User: The target is methylated-DNA--protein-cysteine methyltransferase from Polyangiaceae.

Target sequence: MGARGRKEWVVSTALGPLRLRWSEQGLTGIRLLEEDEQTAGAMAATGATSTTSRPRDAHDEEVPDFVREAAARLAQHVAGEPQDLTGIPLDMRGLPDFHVQIYEAARRVGPGQTTTYGELAKQVGAPGSARAVGQAMAKNPFIVVMPCHRVLAAGQQPGGFSAPGGLVTKERLLRLEGAHMGPQQLTLLR

Starting minibinder: MKTFEELIADLRRALEDVVERVGDDALAKMFLGHLNIVEHGDFTREERYFYANMHKNQILDILKDDEDPELIRYRKELERRFNRVLDFVKNN

Structure prediction before any mutation:
């Protein structure tokens, strides 16, 4: 029974608590929890304190190995130890076809490569649709894993001026990506 | 001379014009959220410049193919106000 198994895990990271959801085929979501979800809403549903150590201790055997590996890579990456995130399995079933095409195209942009919103639109057969690509990226259900720092404005180079400490720059770009998740992410980035 | 806070407030008003015309909640949240990071982030001067410039270019690139005359006008004003914030951060 797929509904009986644990399909959600909250992992503490330097960015804050990340909620991972998955299916038998991969992660279905990576989301930074907001303050009210960490304390008020989650506590009301469970009647207990919401800490990652308790659920982890009680249910570690129910979390698939690929999810544990993904969580470890995500945690290391947001802590400033860059990881290869391209191998993390994602389950995109149920997302709009256009969004899936954009996410798959964006994931193929590897280290040392860049693209633009317009080029992604062109690659998926919708030239002139940079706004729709922007919308897909704004609704991204897989924070951190989507390489938003490699999607640039047309004609802009990575680090348009000197950015000190390359690993720190990637970490700060990750913080910028997190801002569209709500006010709690802004507080955590401070 | 305007303060950083006053320049950010001017920029936010221009961005609100853009997001209202665009009429897309996901883009509005993204654009306004990134501006909140530029305003409130615990950054060095160089980092703040980098994030602000990247945010400016992202918005302009996402909207570059839009032919709505009002949105074009709002986008030009937005760029002007971003450049004033960038100039302030670069020099202070």
């Amino acid at each position: 029974m797929g509904a009986r198994g644990r399909k959600e895990w909250v992992v503490s990271t330097a960015l804050g608590p990340l909620r991972l959801r998955w299916s038998e085929q991969g992660l279905t979501g990576i989301r930074l929890l907001e303050e009210d979800e960490q304390t008020a809403g989650a506590m009301a549903a469970t009647g207990a304190t919401s800490t990652t150590s308790r659920p982890r201790d009680a249910h570690d055997e129910e979390v698939p190995d690929f999810v544990r590996e993904a969580a470890a890579r995500l945690a290391q990456h947001v802590a400033g130890e860059p990881q290869d995130l391209t191998g993390i399995p994602l389950d995109m079933r149920g997302l709009p076809d256009f969004h899936v095409q954009i996410y798959e195209a964006a994931r193929r942009v590897g280290p040392g490569q860049t693209t633009t919103y317009g080029e992604l639109a062109k690659q998926v057969g919708a030239p002139g649709s940079a706004r729709a690509v922007g919308q897909a990226m704004a609704k991204n259900p897989f924070i951190v894993v989507m390489p938003c720092h490699r999607v640039l404005a047309a004609g802009q180079q990575p680090g348009g001026f000197s950015a000190p400490g390359g690993l720190v720059t990637k970490e700060r770009l990750l913080r910028l990506e997190g801002a569209h998740m709500g006010p709690q992410q802004l507080t955590l980035l401070r | 001379m305007k303060t950083f806070e006053e320049l950010i407030a001017d920029l936010r008003r221009a961005l609100e014009d853009v997001v209202e015309r665009v009429g897309d909640d996901a883009l509005a949240k993204m654009f306004l959220g990134h501006l909140n990071i530029v305003e409130h982030g615990d950054f060095t001067r160089e980092e703040r410049y980098f994030y602000a410039n990247m945010h400016k270019n992202q918005i302009l690139d996402i909207l570059k193919d839009d032919e709505d005359p009002e949105l074009i006008r709002y986008r030009k004003e937005l760029e002007r106000r971003f450049n004033r914030v960038l100039d302030f951060v670069k020099n202070n």

Model: The structures are computed, so every effect on binding is a prediction rather than a measurement.

User: Binder Asp61, in helix 3, lies against target Tyr117 and Ala153 and hydrogen-bonds to the Ala154 backbone. What does Asp61 to Asn do?

Model: It ranks about the same, so the starting design remains the template. The binder shifts, and Asn61 touches target Ala153 and Ala154, keeping the hydrogen bond. A neutral amide apparently serves as well as a carboxylate here.

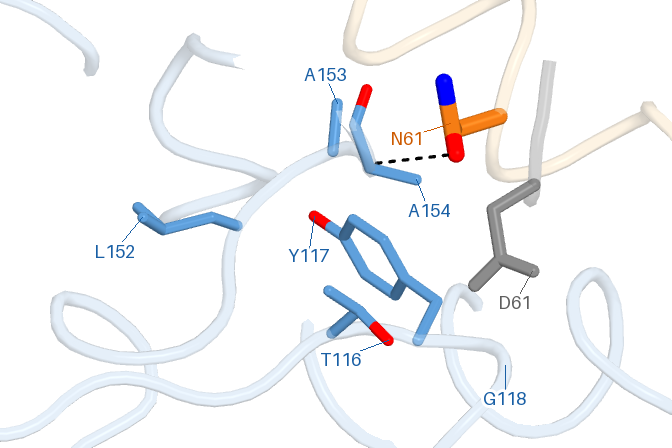
Binder Asp61 to Asn, with the old side chain gray, the new one orange, and target residues including Tyr117, Ala153 and Ala154 blue. Each close-up shows one of several predicted models, with close polar atoms joined by dashes; some don't hold up in repeat predictions, and the text doesn't count them.

User: Binder Asp65, in a loop, rests on target Gly128. What about Asp65 to Gln?

Model: That is computed to be unfavorable. No reliable placement emerges for the binder, so contacts cannot show why. This loop may prefer aspartate's short, charged side chain.

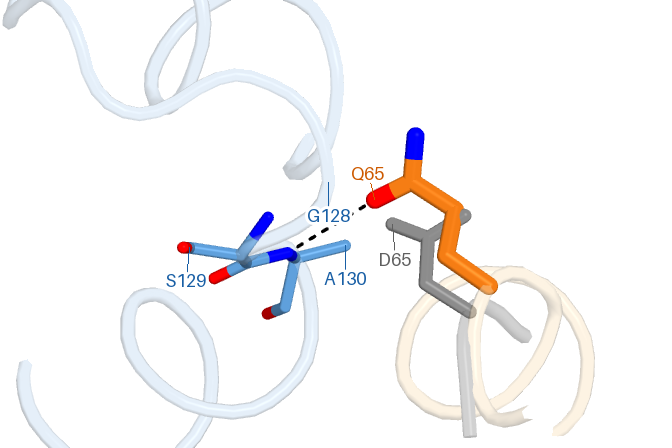
Binder Asp65 to Gln beside target Gly128, Ser129 and Ala130.

User: Suppose Tyr51 to Phe, Ile62 to Leu and Lys64 to Met come together. Binder Tyr51 contacts target Arg172 and Leu176, Ile62 meets target Tyr117, Arg131 and Gly134, and Lys64 only grazes the surface.

Model: The predicted loss is large. The binding arrangement becomes uncertain, and no single edit can be blamed, though even conservative edits like the first two remove a hydroxyl or move a branch.

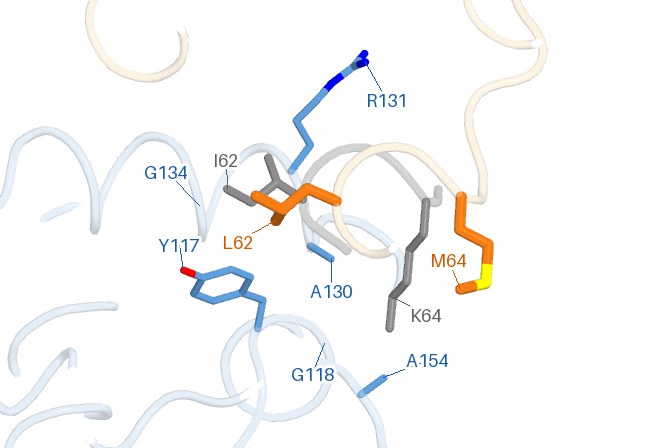
Binder Ile62 to Leu and Lys64 to Met near target Tyr117, Ala130 and Arg131.

User: Binder loop residue Asp24 touches and hydrogen-bonds to target Gln135. How does Asp24 to Ser fare?

Model: It ranks better and becomes the template. Ser24 keeps the bond while the binder shifts, bringing its His34 onto target Leu167 and its Ile37 onto target Gly165. The smaller, neutral side chain may let helix 2 settle more closely.

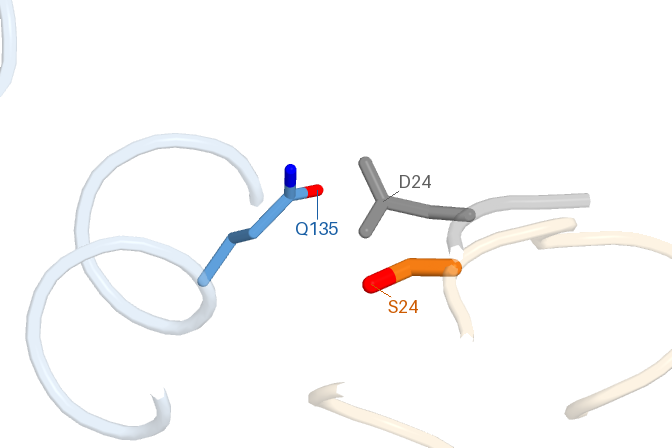
Binder Asp24 to Ser beside target Gln135.

User: In helix 2, binder Leu27 sits against target Arg131, Gly134 and Gln135. What happens with Leu27 to Ile?

Model: The calculation disfavors it. Ile27 reaches only target Gln135, and binder Ser24 loses its hydrogen bond. Branching nearer the backbone probably fits this target helix less well.

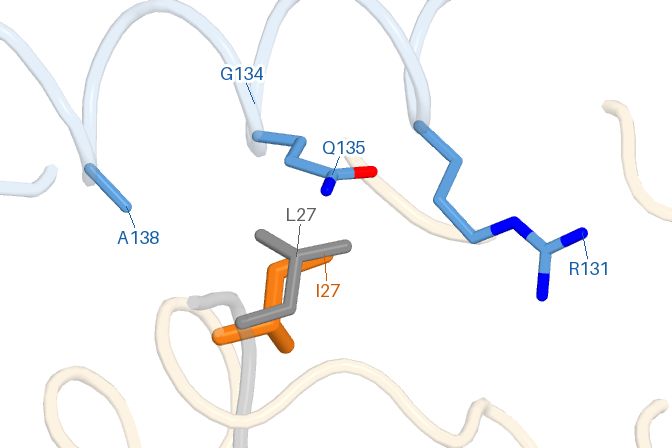
Binder Leu27 to Ile facing target Arg131, Gly134 and Gln135.

User: Binder Asp66, in a loop, forms a salt bridge with target Arg131. What of Asp66 to Lys?

Model: It ranks far worse, with no dependable model of the complex. The likely cause is charge reversal, which replaces attraction to the arginine with repulsion.

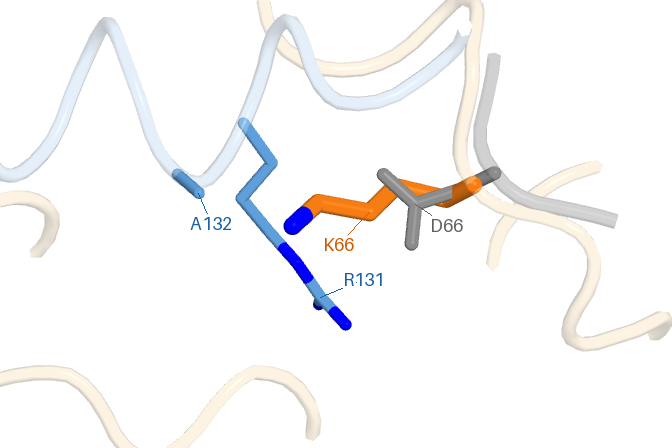
Binder Asp66 to Lys, overlaid on the earlier design's pose, near target Arg131 and Ala132.

User: And Val22 to Met, Asp66 to Lys and Leu71 to Ala together? All three binder residues meet target Arg131, Leu71 only faintly.

Model: This is computed to be strongly unfavorable, and the binder's position is unresolved. The charge reversal alone could account for that, so little can be inferred about the other edits.

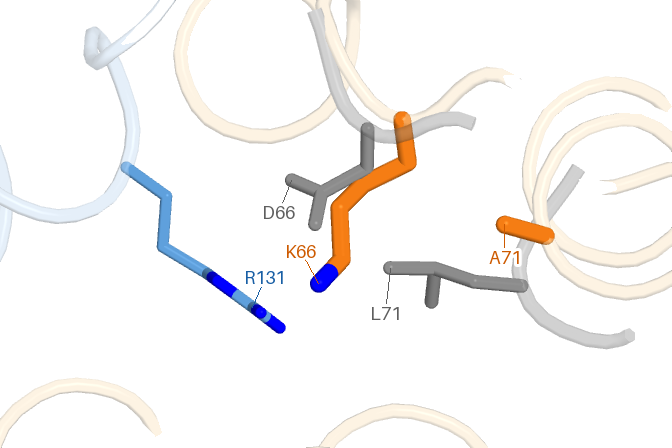
Binder Asp66 to Lys and Leu71 to Ala, overlaid on the earlier design's pose, around target Arg131.

User: Binder His55, in helix 3, just brushes target Leu167. What does His55 to Leu give?

Model: A predicted gain, carried into the template. Leu55 has no persistent target contact, so contacts do not explain it. Leucine's preference for helices might help.

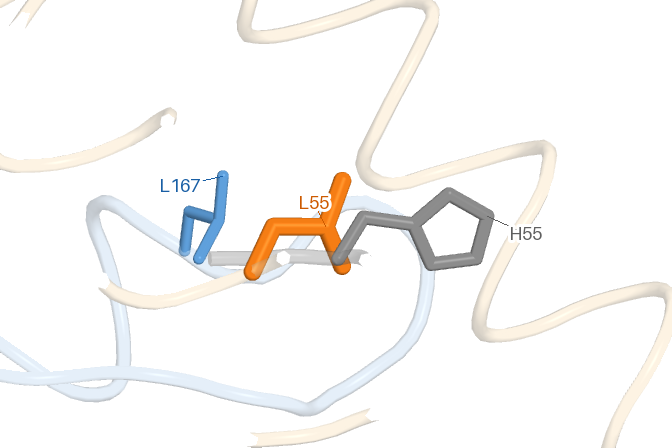
Binder His55 to Leu near target Leu167.

User: Binder Tyr51 now leans on target Phe161 and hydrogen-bonds to target Glu171. How about Tyr51 to Asp?

Model: The calculation strongly disfavors it. The binder moves, and Asp51 makes no lasting contact. Losing the ring probably costs packing, and the new charge may repel target Glu171.

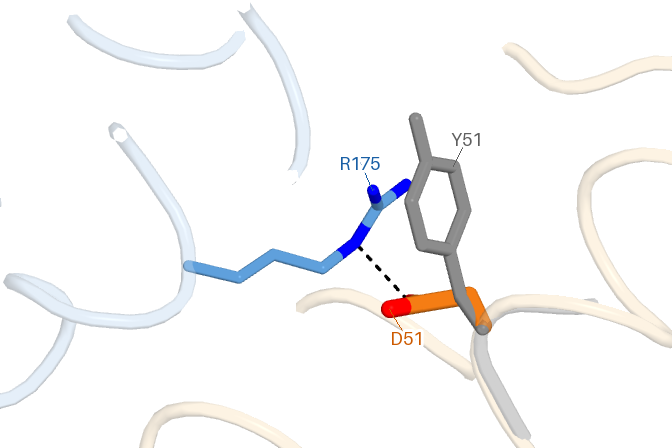
Binder Tyr51 to Asp near target Arg175, with the old binder overlaid on the new pose.

User: Binder Ile37 touches target Gly165, while binder Phe50 skims target Pro158 and Gly159. What about Ile37 to Glu with Phe50 to Tyr?

Model: The pair is computed to be favorable and joins the template. Glu37 meets target Gly166 and Leu167, bonding to the latter's backbone, and Tyr50 rests on target Glu171. Binder Asn57 gains a hydrogen bond to target Gln156, while binder Tyr51 loses its own to Glu171. Glutamate plausibly suits the exposed backbone amides at the start of this target helix, but neither edit is isolated.

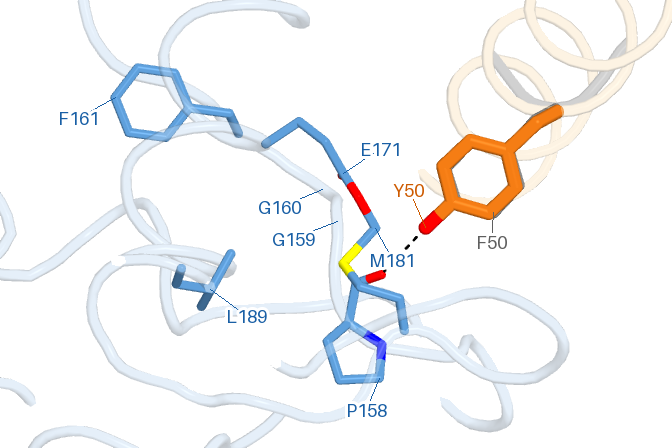
Binder Phe50 to Tyr among target Pro158, Gly159, Phe161 and Glu171.

User: Consider Leu27 to Tyr, Met30 to Ile and Tyr50 to Ser. Binder Leu27 contacts target Arg131, Gly134 and Gln135, Met30 contacts target Ala138 and Ser162, and Tyr50 contacts target Glu171.

Model: This variant ranks far worse and cannot be placed reliably. Crowding at 27, altered branching at 30 or the missing ring at 50 could each contribute.

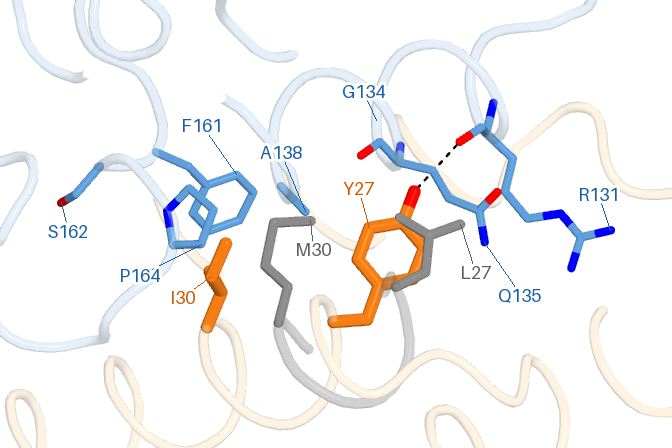
Binder Leu27 to Tyr and Met30 to Ile near target Gly134, Gln135, Ala138 and Ser162.

User: What about Met30 to Tyr, Tyr51 to Asn and Asn57 to Thr? Binder Met30 has those same partners, Tyr51 lies on target Leu167 and Glu171, and Asn57 bonds to target Gln156.

Model: They bring a large predicted loss. Tyr30 retains only target Ala138, Asn51 hardly reaches target Leu167 and Val168, and Thr57 trades the hydrogen bond for contact with target Ala153. Lost aromatic packing at 51 would fit the aspartate variant, though the edits cannot be separated.

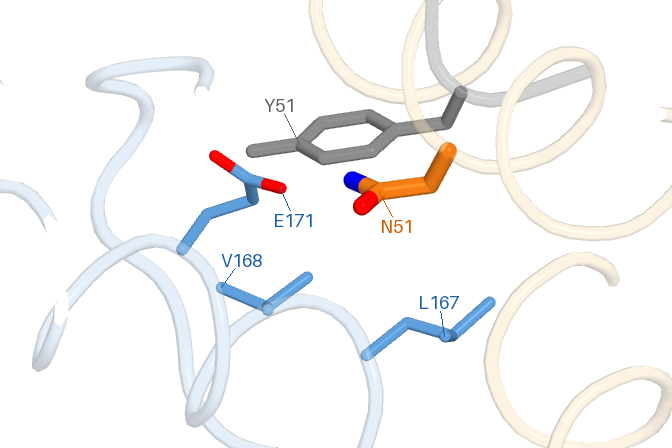
Binder Tyr51 to Asn beside target Leu167, Val168 and Glu171.

User: Binder Ile62, in helix 3, nestles against target Tyr117, Arg131 and Gly134, with a backbone-to-backbone bond to Arg131. What does Ile62 to Gln do?

Model: It is computed to be highly unfavorable. Gln62 keeps that bond and the Tyr117 contact but loses the other packing, and binder Glu37 and Asn57 lose hydrogen bonds. This spot seems to need a compact hydrophobic side chain.

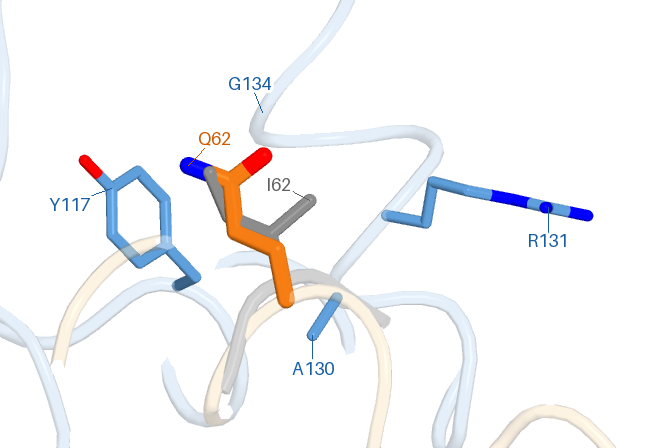
Binder Ile62 to Gln among target Tyr117, Arg131 and Gly134.

User: Binder Asp65 still rests on target Gly128. How does Asp65 to Thr compare?

Model: It ranks worse. Thr65 keeps the contact and bonds to the Gly128 backbone, and binder Tyr50 bonds to the target Gln157 backbone, although binder Ser24 loses packing against target Gln135. These contacts do not readily explain the loss. As with glutamine, the missing negative charge may matter.

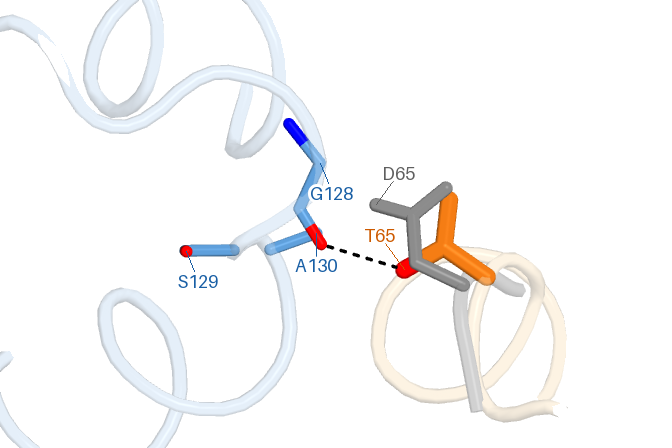
Binder Asp65 to Thr beside target Gly128, Ser129 and Ala130.

User: Take Tyr49 to Pro, Tyr50 to Phe and Arg75 to Met. Of these binder residues, only Tyr50 consistently touches the target, at Glu171.

Model: The calculation favors this variant, and all three edits enter the template. Phe50 contacts target Pro158, Gly159, Phe161 and Glu171, while Pro49 and Met75 stay off the interface. Binder Glu37 adds a bond to the target Val168 backbone, and the binder Val22 backbone bonds to target Arg131. The ring may seat better without its hydroxyl, or proline may reshape helix 3, but credit cannot be assigned.

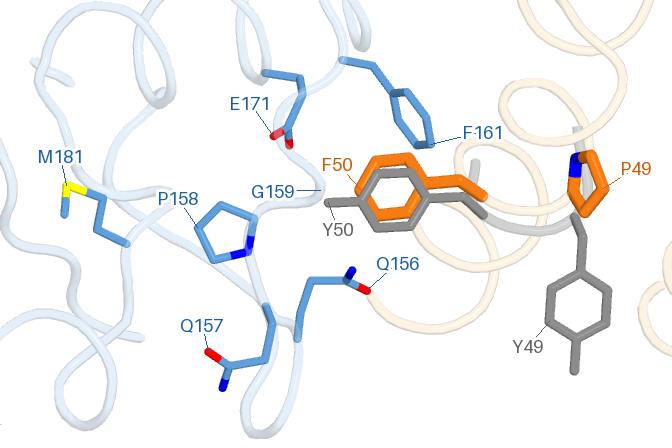
Binder Tyr50 to Phe and Tyr49 to Pro near target Pro158, Gly159, Phe161 and Glu171.

User: Binder Asp61 now touches target Ala153 and Ala154, bonding to the latter's backbone. What about Asp61 to Trp?

Model: The predicted loss is large. Trp61 lies instead against target Tyr117, Gly118 and Ala130, without that bond. The binder shifts, and its Glu46 and Glu47 leave target Phe161. Unlike asparagine, the bulky ring probably cannot fill aspartate's role.

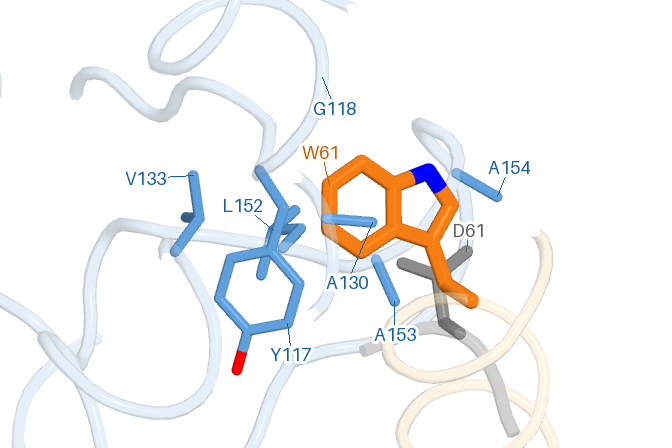
Binder Asp61 to Trp among target Tyr117, Gly118, Ala130 and Ala154.

User: How about Leu55 to Phe, Asn57 to Ser and Leu71 to Ile? Binder Asn57 bonds to target Gln156, while the leucines graze target Leu167 and Arg131, respectively.

Model: The combination is disfavored by the calculation. Phe55 gains packing against target Leu167, Ser57 loses the hydrogen bond, and Ile71 remains peripheral. Serine may be too short, though its effect is not isolated.

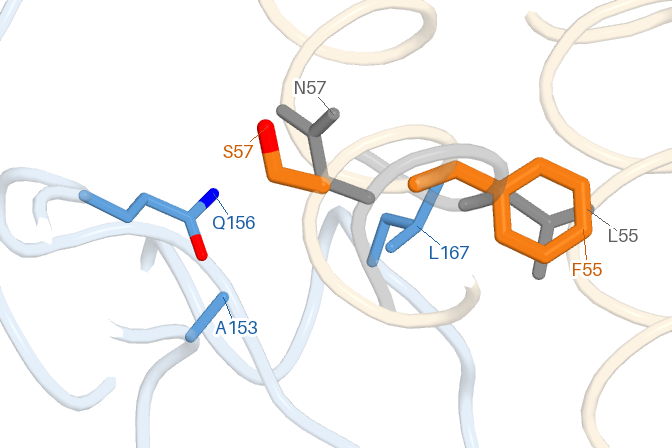
Binder Asn57 to Ser and Leu55 to Phe near target Ala153, Gln156 and Leu167.

User: Binder Glu46 lies on target Phe161, and binder Asp65 on target Gly128. What do Glu46 to Phe and Asp65 to Pro give?

Model: They rank far worse. Phe46 meets target Leu188 instead, Pro65 has no stable contact, and binder Val22 lets go of target Arg131. Removing Asp65 again may contribute, but either edit could be responsible.

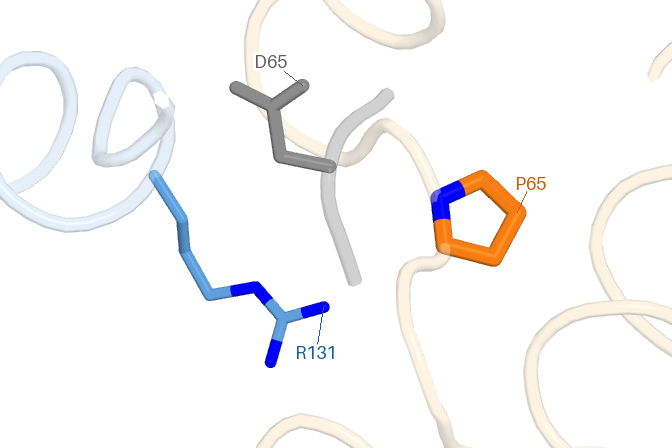
Binder Asp65 to Pro near target Arg131, with the old binder overlaid on the new pose.

User: Which design ranks best overall?

Model: The current template, which is computed to rank far better than the start. It carries Asp24 to Ser, Ile37 to Glu, Tyr49 to Pro, His55 to Leu and Arg75 to Met, with position 50 back at Phe.

Final sequence: MKTFEELIADLRRALEDVVERVGSDALAKMFLGHLNEVEHGDFTREERPFYANMLKNQILDILKDDEDPELIRYMKELERRFNRVLDFVKNN

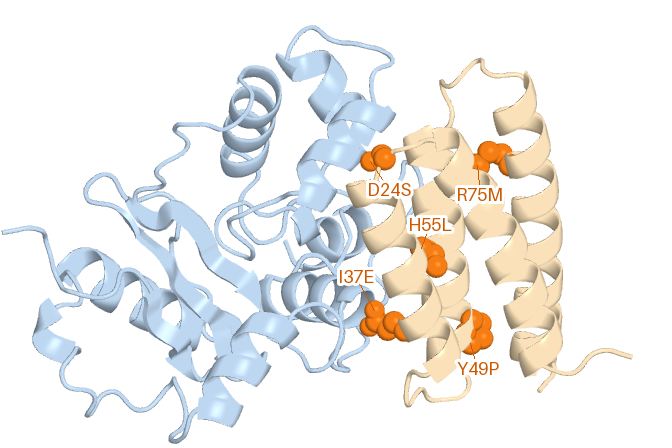
The whole final complex, with the target pale blue, the binder pale orange and side chains that differ from the start as orange spheres.

User: What does this target want from a binder?

Model: Around target Tyr117 and the helix bearing Arg131, Gly134 and Gln135, the predictions favor closely fitting hydrophobic side chains, binder Leu27 and Ile62. Beside them they favor a small hydrogen-bonding Ser24, aspartate at 65, and Asp66 paired with target Arg131. Binder position 61 accepts Asp or Asn, both bonding to the target Ala154 backbone.

Across target Gln156 to Glu171, the favored design offers aromatic rings at binder positions 50 and 51, Asn57 for target Gln156, and Glu37 for the backbone of target Gly166 to Val168, though much of that evidence comes from combined edits. Binder Leu55 is favored without steady contact.

The predictions argue against positive charge at binder position 66, great bulk at 61, branching near the backbone at 27, a polar replacement at 62, and a short acid at 51. They also show at 65 that an added hydrogen bond need not improve a design.